Designing a minibinder against a Bacteroidota shikimate kinase

The target is shikimate kinase from Bacteroidota, an enzyme of the pathway that leads to aromatic amino acids. The binder is a helical miniprotein of 66 residues.

Target sequence, possibly one domain of the protein: MRIYIMGFMGSGKTIFGKRLAAYSNFDFLDLDVYFEEKHQINMLDFFASHSEAAFREMESKLLRETIQRDQLVISLGGGTPCFHNNMDWLLETGLCVYLQLSPKALHNRLLHSKKKRPLLLGKTPDELLTYVSSTLAEREKYYLRAHIIIPGISLKADPIEQSFQKIIDKETEEFK

Starting binder sequence: QWDALRKFVKKDPKAIAVILKEIALSLAENLSEEEREKLIKEVSEKFEKGDYYEVIDILEEVYKRQ

Structure prediction before any mutation:
Amino acid sequence: MRIYIMGFMGSGKTIFGKRLAAYSNFDFLDLDVYFEEKHQINMLDFFASHSEAAFREMESKLLRETIQRDQLVISLGGGTPCFHNNMDWLLETGLCVYLQLSPKALHNRLLHSKKKRPLLLGKTPDELLTYVSSTLAEREKYYLRAHIIIPGISLKADPIEQSFQKIIDKETEEFK
Amino acid sequence: QWDALRKFVKKDPKAIAVILKEIALSLAENLSEEEREKLIKEVSEKFEKGDYYEVIDILEEVYKRQ
Repeated sequence: MRIYIMGFMGSGKTIFGKRLAAYSNFDFLDLDVYFEEKHQINMLDFFASHSEAAFREMESKLLRETIQRDQLVISLGGGTPCFHNNMDWLLETGLCVYLQLSPKALHNRLLHSKKKRPLLLGKTPDELLTYVSSTLAEREKYYLRAHIIIPGISLKADPIEQSFQKIIDKETEEFK
Repeated sequence: QWDALRKFVKKDPKAIAVILKEIALSLAENLSEEEREKLIKEVSEKFEKGDYYEVIDILEEVYKRQ
């Protein structure tokens, strides 16, 4: 079985995808990292010398080449589902999972992220919210085609175990 | 999406169990603390028994009430 994790930047695709792969004994692949490794170039340098159209064509080809692997969780790039009929291909070849967050929730995560993102450089908080809102509005029509939508996903370390243990003894602490 | 979960649980119960736990946590955020604790306890009991179809039924019912 193949599983695709989609959603906007800051939605936690890689964190969730790694957890899912580890628990299920699936392999894990981050498509953006895989693109950079295969082509020996980071995304900023690629877009400095190539068009977005060139990127989307190469990304689409790379995505389809992954069909040779099974028992695989792939965290997609934020734009990956939106081009080259990739969404149709994803729906036909595996389980599509959308990690849905509101523009406000995404905005807050991006503002407080320690990860340096080039798109955040030079933007005020209001400009970032406008960017997130407008770009998500364009992309979400593709994400909403996913088989499964997880609204309001938490990114806390191991939140599933913590929540299921809460009833048992979460409030109790032991002395040394 | 509930029929999709039932379809894919046949193929790989472990992977679907992770997804169901995250859906349960997401739905629980919209409940009172008492209702949240009851939902998480009931879902956890079904997970321990491997009753994934019952978990899907419970979560679908909670979703429809919201």

The site on the target includes a helix carrying Phe16, Arg19, Leu20 and Tyr23, another running from Ile160 to Glu171, strands carrying Ile3, Leu95 and Ile148 to Pro151, and nearby loops. All structures and binding outcomes here come from prediction, and none has been measured. Each round mutates the parent sequence, meaning the best design so far, and is compared with it. Mutations are always in the binder.

What does Ile16→Val do? Ile16, in the binder's second helix, only grazes target Leu95. Predicted affinity decreases. Valine makes no steady contact with the target, and binder Asp12 loses its packing on target Met1. The missing methyl group may help seat this region.

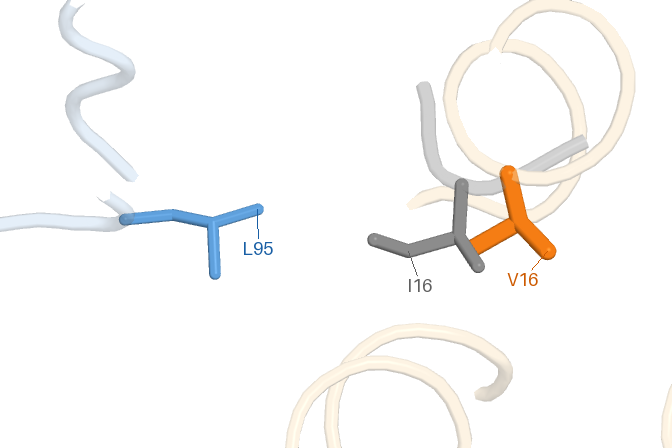
Ile16→Val beside target Leu95, with the old side chain gray, the new one orange and target residues blue. Throughout, dashed lines are the polar contacts of just the one model drawn; a bond that most other predictions lack is treated as absent in the text.

How does Phe8→Leu + Glu22→Trp + Ile40→Val fare? Phe8, in the first helix, rests on target Met1, Leu95 and His147; Glu22, in the second, on Phe16 and Ile150; and Ile40, in the third, on Phe164. The variant scores below the parent sequence. Leu8 loses target His147, Trp22 trades Ile150 for Arg19 and Ile153, and Val40 keeps Phe164. New contacts around target Ile153 and Ser154 apparently fail to offset the losses, though no single mutation can be blamed.

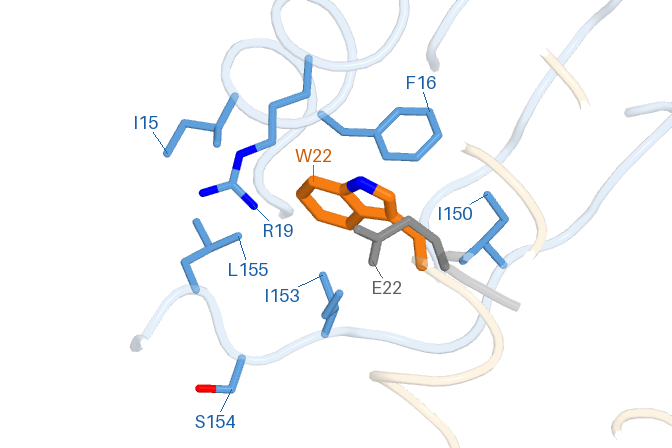
Glu22→Trp with target Phe16, Arg19, Ile150 and Ile153.

What follows from Lys11→Met + Lys21→Ile? Lys11, in the first helix, lies against target Met1, and Lys21, in the second, against Phe164. Predicted affinity is about the same, so the parent sequence stays. Met11 only brushes target Met1, while Ile21 keeps Phe164 and adds Ile168. A small loss and a small gain may cancel.

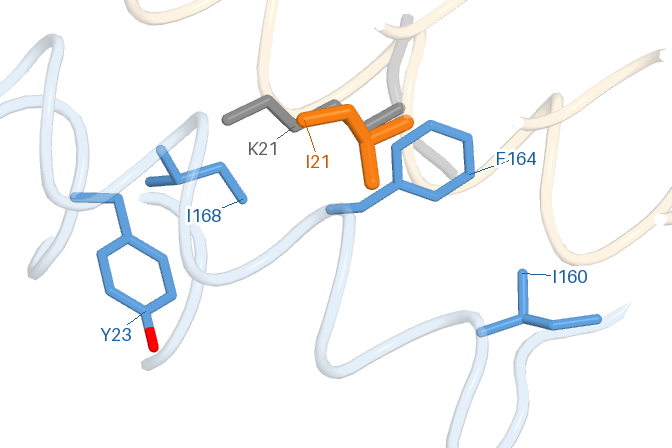
Lys21→Ile with target Tyr23, Phe164 and Ile168.

What is the effect of Lys14→Val + Glu22→Asn + Ile40→Leu? Lys14, in the second helix, leans on target Tyr23, Glu22 on Phe16 and Ile150, and Ile40 on Phe164. Predicted affinity falls sharply. The binder has no reliable placement, so there are no new contacts to read. Shortening the side chains at 14 and 22 could remove useful packing.

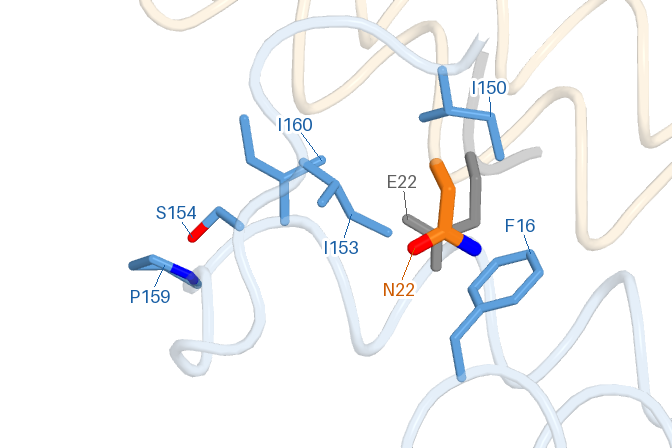
Glu22→Asn with target Phe16, Ile150 and Ile153.

How does Gln1→Tyr + Glu22→Lys compare? Gln1, at the binder's N-terminus, touches target Ile148 and hydrogen bonds to the backbone of Ile149, while Glu22 meets Phe16 and Ile150. This variant scores far below the parent sequence, and how it would dock is uncertain. A positive charge near target Arg19 is one possible cause, and a bulky terminal ring is another.

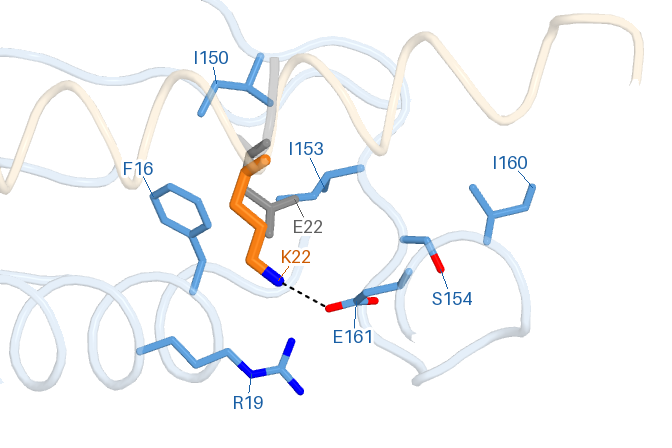
Glu22→Lys with target Phe16, Arg19 and Ile150.

What happens with Ile19→Ala + Phe47→Tyr? Ile19, in the second helix, sits on target Ile148, and Phe47, in the third, on Phe164. The modelled interface deteriorates severely, leaving no dependable binding arrangement. Alanine could leave a gap over the hydrophobic strand, and tyrosine brings a hydroxyl to a nonpolar contact, but their effects cannot be separated.

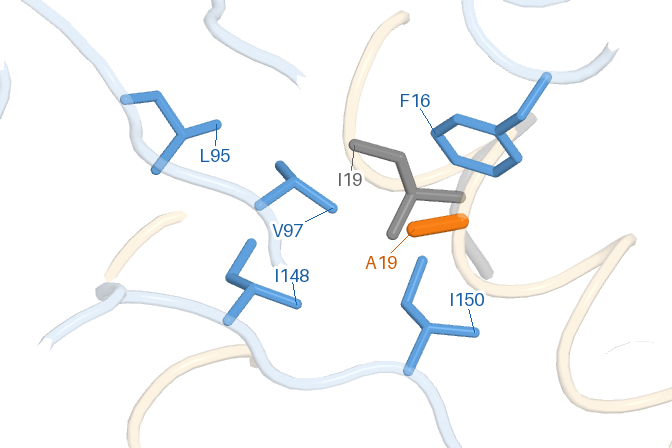
Ile19→Ala with target Leu95, Val97, Ile148 and Ile150.

Where does Phe8→Leu + Ala15→Ser + Glu22→Arg lead? Phe8 covers target Met1, Leu95 and His147, and Glu22 meets Phe16 and Ile150. Ala15, in the second helix, lightly touches target Met1, Ile3, Leu20 and Ser24. Predicted affinity decreases greatly, and no trustworthy complex emerges. A smaller residue at 8, a hydroxyl in mostly nonpolar surroundings and a charge reversal near target Arg19 could each contribute.

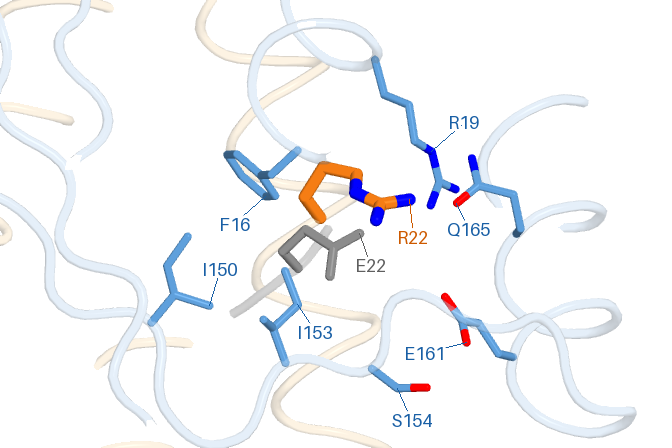
Glu22→Arg with target Phe16, Arg19 and Ile150.

What about Ala15→Ile + Glu22→Asp? Ala15 just reaches the patch around target Ile3 and Leu20, while Glu22 spans Phe16 and Ile150. Predicted affinity falls. Ile15 now packs against target Ile3, Leu20, Ser24 and Phe26, but Asp22 keeps only Phe16. Either the shorter acid lacks the necessary reach or isoleucine crowds its site; retaining the negative charge does not rescue this pair.

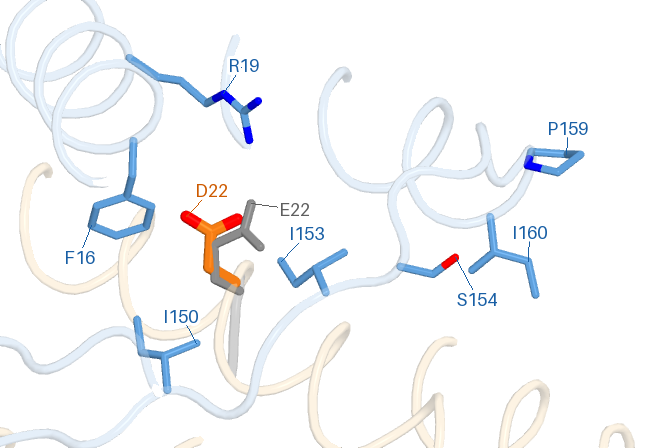
Glu22→Asp with target Phe16, Arg19 and Ile150.

What comes of Gln1→Arg + Leu25→Pro + Phe47→Arg? Gln1 lies along target Ile148 and Ile149, Leu25 in the second helix touches Ile160, and Phe47 touches Phe164. The result scores far below the parent sequence, with no credible docking position. Proline probably disrupts the helix, and both arginines bring charge to hydrophobic surfaces.

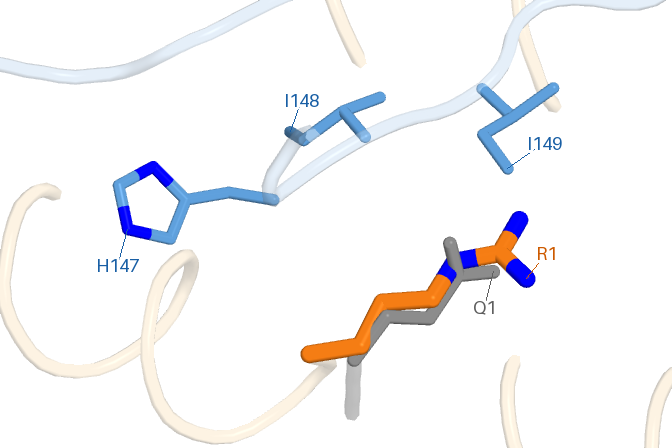
Gln1→Arg with target His147, Ile148 and Ile149.

How does the interface respond to Phe8→Met + Glu37→Arg? Phe8 contacts target Met1, Leu95 and His147, whereas Glu37, in the third helix, has no steady partner on the target. The modelled interface deteriorates. Met8 loses target His147, as leucine did, and binder Lys11 loses target Met1. Arg37 makes no steady contact either, so the missing aromatic ring is the likelier, though unproven, cause.

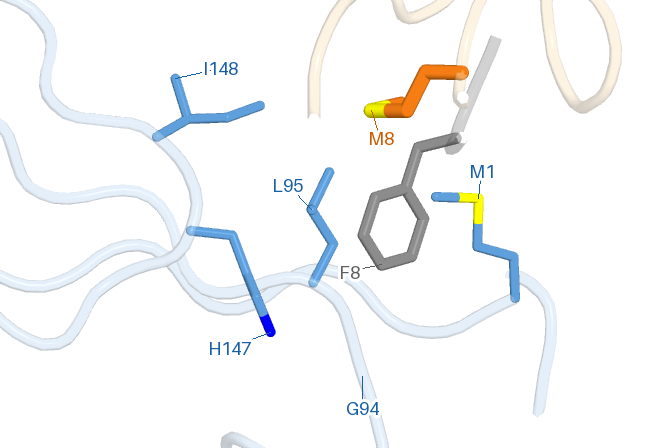
Phe8→Met with target Met1, Leu95 and His147.

What does Leu25→Phe + Glu37→Gly change? Leu25 rests on target Ile160, and Glu37 has no lasting target contact. Predicted affinity holds roughly steady, and the parent sequence is retained. Phe25 touches the same Ile160, Gly37 finds no partner, and binder Lys11 slips off target Met1. The ring seems to do much the same job as leucine.

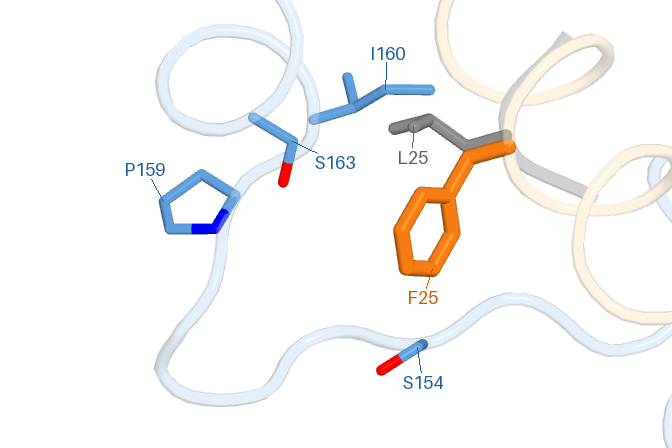
Leu25→Phe with target Pro159, Ile160 and Ser163.

What results from Gln1→Asp + Lys21→Gln? Gln1 packs on target Ile148 and bonds to the Ile149 backbone, while Lys21 lies against Phe164. Predicted affinity falls steeply, and the binder cannot be placed with confidence. Position 21 has already accepted isoleucine, which casts some suspicion on the short, charged aspartate beside the hydrophobic strand.

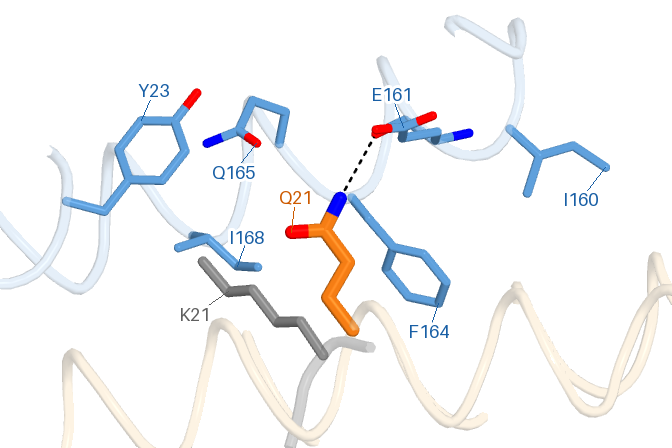
Lys21→Gln with target Tyr23, Phe164 and Ile168.

What does Asp12→Leu do on its own? Asp12, in the loop between the first two helices, touches target Met1 and Phe26. Predicted affinity increases, and this variant becomes the parent sequence. Leu12 keeps both partners and adds target Ile3. Binder Ile19 also gains target Ile150, although Lys11 loses Met1. Leucine probably suits this nonpolar patch because it covers it without the cost of stripping water from a carboxylate.

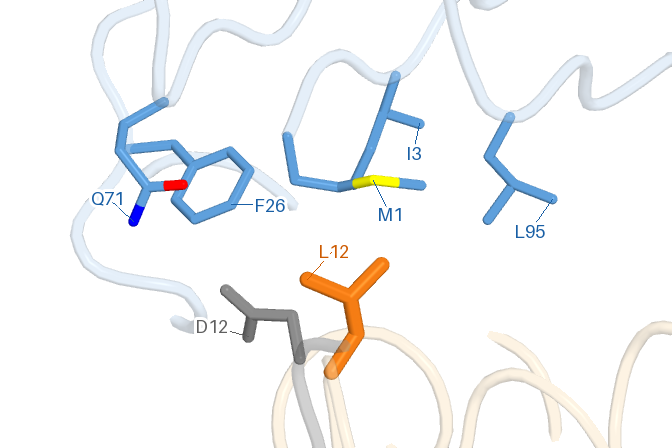
Asp12→Leu with target Met1, Ile3 and Phe26.

How does Gln1→Met + Ile40→Leu perform? In the current parent sequence, Gln1 touches target Ile149 and bonds to its backbone, while Ile40 meets Ile160 and Phe164. The variant scores above the parent sequence, and both mutations are carried forward. Binder Met1 packs on target Ile148 and Ile149 without the hydrogen bond, and Leu40 keeps the same partners. A flexible, nonpolar chain plausibly fits the strand well, though leucine may share the credit. Ile40→Leu also appeared in the fourth round, so that loss more likely came from its companions.

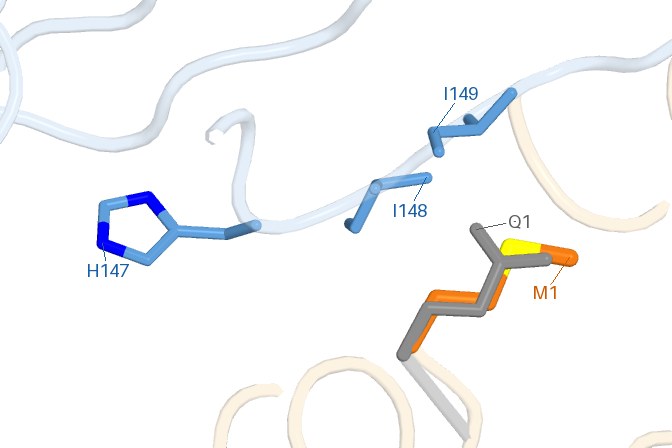
Gln1→Met with target His147, Ile148 and Ile149.

What is the outcome of Val18→Phe + Glu29→Lys + Ser44→Asp? In the second helix, Val18 touches target Leu20 and Tyr23, and Glu29 skims Ser154 and Lys156. Ser44, in the third, skims Phe164 and Ile167. Predicted affinity rises, and all three mutations join the parent sequence. Phe18 keeps valine's partners and adds target Phe16, Arg19 and Ile168. Lys29 packs against target Gly152 and hydrogen bonds to its backbone, and Asp44 settles on Phe164.

Nearby, binder Lys21 gains a hydrogen bond to target Tyr23 and leaves the like charge of Arg19, while binder Glu22 loses a salt bridge to Arg19 and Ile19 loses Ile150. A ring filling the space between two target helices is an attractive explanation for the gain, but it is not tested alone.

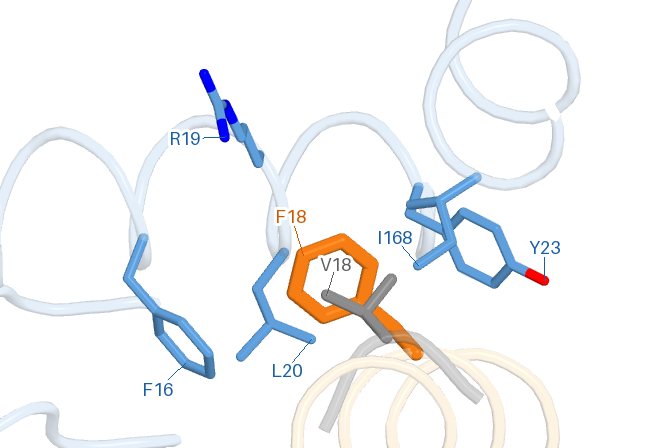
Val18→Phe with target Phe16, Arg19, Leu20, Tyr23 and Ile168.

What happens with Lys11→Gln + Leu25→Arg + Glu48→Gly? Leu25 now lies on target Glu161 and Phe164, while neither Lys11 nor Glu48, in the third helix, has a steady target contact. Predicted affinity decreases. Arg25 forms a salt bridge with target Glu161 and hydrogen bonds to Gln165 and the backbone of Ser154 and Lys156, but leaves Phe164. Gln11 has no steady partner, and Gly48 grazes target Glu171. Binder Lys21 loses its bond to Tyr23, and Lys29 and Asp44 lose packing. The new polar bonds may not repay those losses, and glycine may also loosen the helix.

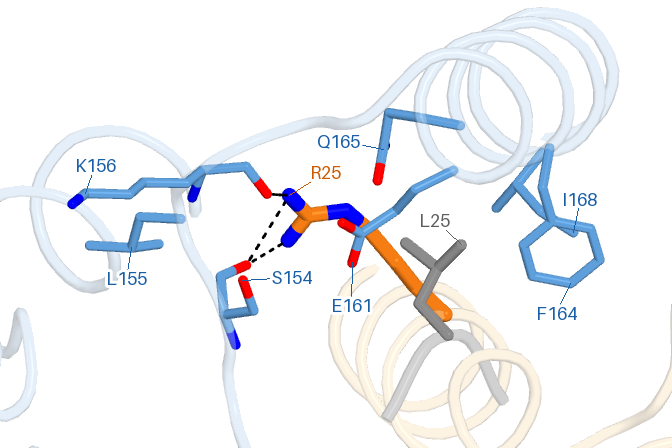
Leu25→Arg with target Ser154, Lys156, Glu161, Phe164 and Gln165.

How does Lys21→Gly fare alone? Lys21 hydrogen bonds to target Tyr23, packs on Phe164 and Ile168, and forms a salt bridge with Glu171. Predicted affinity is essentially unchanged, and the parent sequence keeps its lysine. Gly21 hardly reaches target Phe164 and Ile168, while binder Glu22 regains its salt bridge to Arg19. That may compensate, or the lysine's many contacts may be worth little overall.

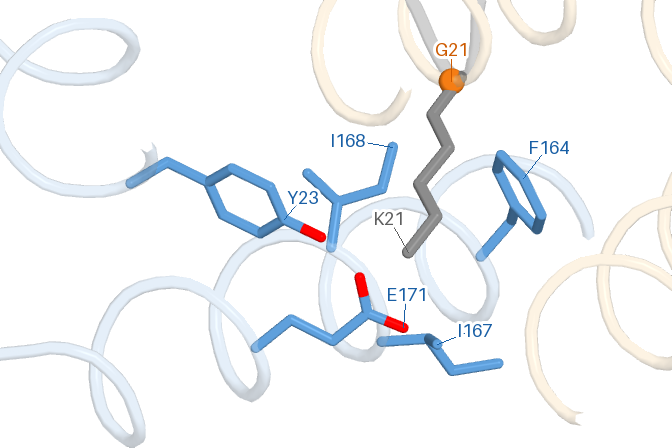
Lys21→Gly with target Tyr23, Phe164, Ile168 and Glu171.

What does Lys14→Gly + Glu22→Tyr + Phe47→Tyr produce? Lys14 rests on target Tyr23 and Ser24, Glu22 rests on Phe16, and Phe47 now only brushes Phe164. The design scores below the parent sequence. Tyr22 keeps target Phe16, adds Ile150, Ile153, Leu155 and Pro159, and hydrogen bonds to Arg19, while Tyr47 packs on Phe164. Gly14 retains only a light touch, and binder Lys29 loses its packing on target Gly152. Those losses, or a less stable helix, may outweigh the added contacts.

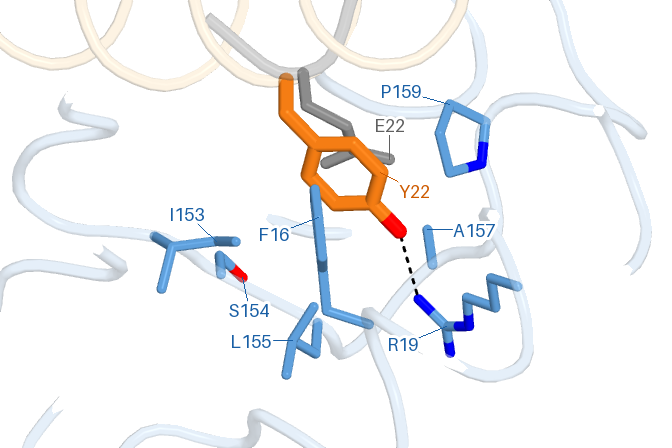
Glu22→Tyr with target Phe16, Arg19, Ile153, Leu155 and Pro159.

The best design overall comes from the fifteenth round and carries Gln1→Met + Asp12→Leu + Val18→Phe + Glu29→Lys + Ile40→Leu + Ser44→Asp. It scores far above the starting binder, and its interface is predicted with confidence.

Final binder sequence: MWDALRKFVKKLPKAIAFILKEIALSLAKNLSEEEREKLLKEVDEKFEKGDYYEVIDILEEVYKRQ

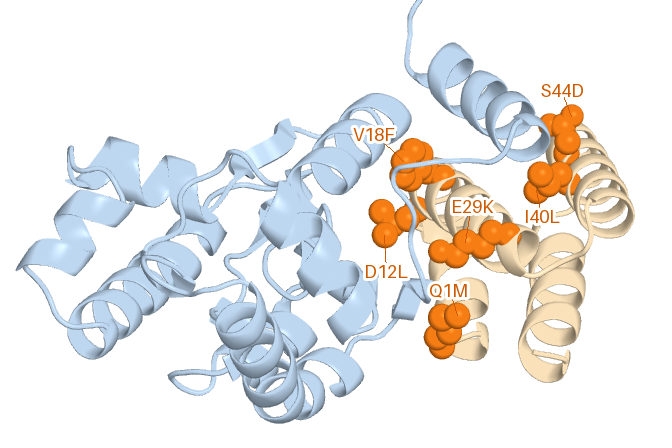
The whole final complex, with the target pale blue, the binder pale orange and side chains that differ from the start as orange spheres.

The predictions favor broad nonpolar coverage of this target. The clearest case is leucine at binder position 12, against target Met1 and Phe26, the only gain traced to a single mutation. The best design also places binder Met1, Leu5 and Ile19 on the strand around target Ile148, Phe8 on Met1 and Leu95, and Phe18 between the helices bearing Tyr23 and Ile168. Binder Leu25, Leu40 and Val43 gather around target Phe164. Polar contacts add to this packing, with binder Lys29 bonding to the Gly152 backbone and Arg36 pairing with Asp158.

The predictions also favor keeping binder Ile16, the ring of Phe8, the long chain of Lys14 and the glutamate at 22. Every variant that replaces one of these scores lower, although only Ile16 is tested alone. Position 21 is more forgiving, and 25 appears to accept either leucine or phenylalanine. On the evidence of combined mutations, it is best to avoid charge or an aromatic ring at position 1, alanine at 19, and proline or arginine at 25. Extra contacts alone are a poor guide, since several variants gain them and still lose predicted affinity.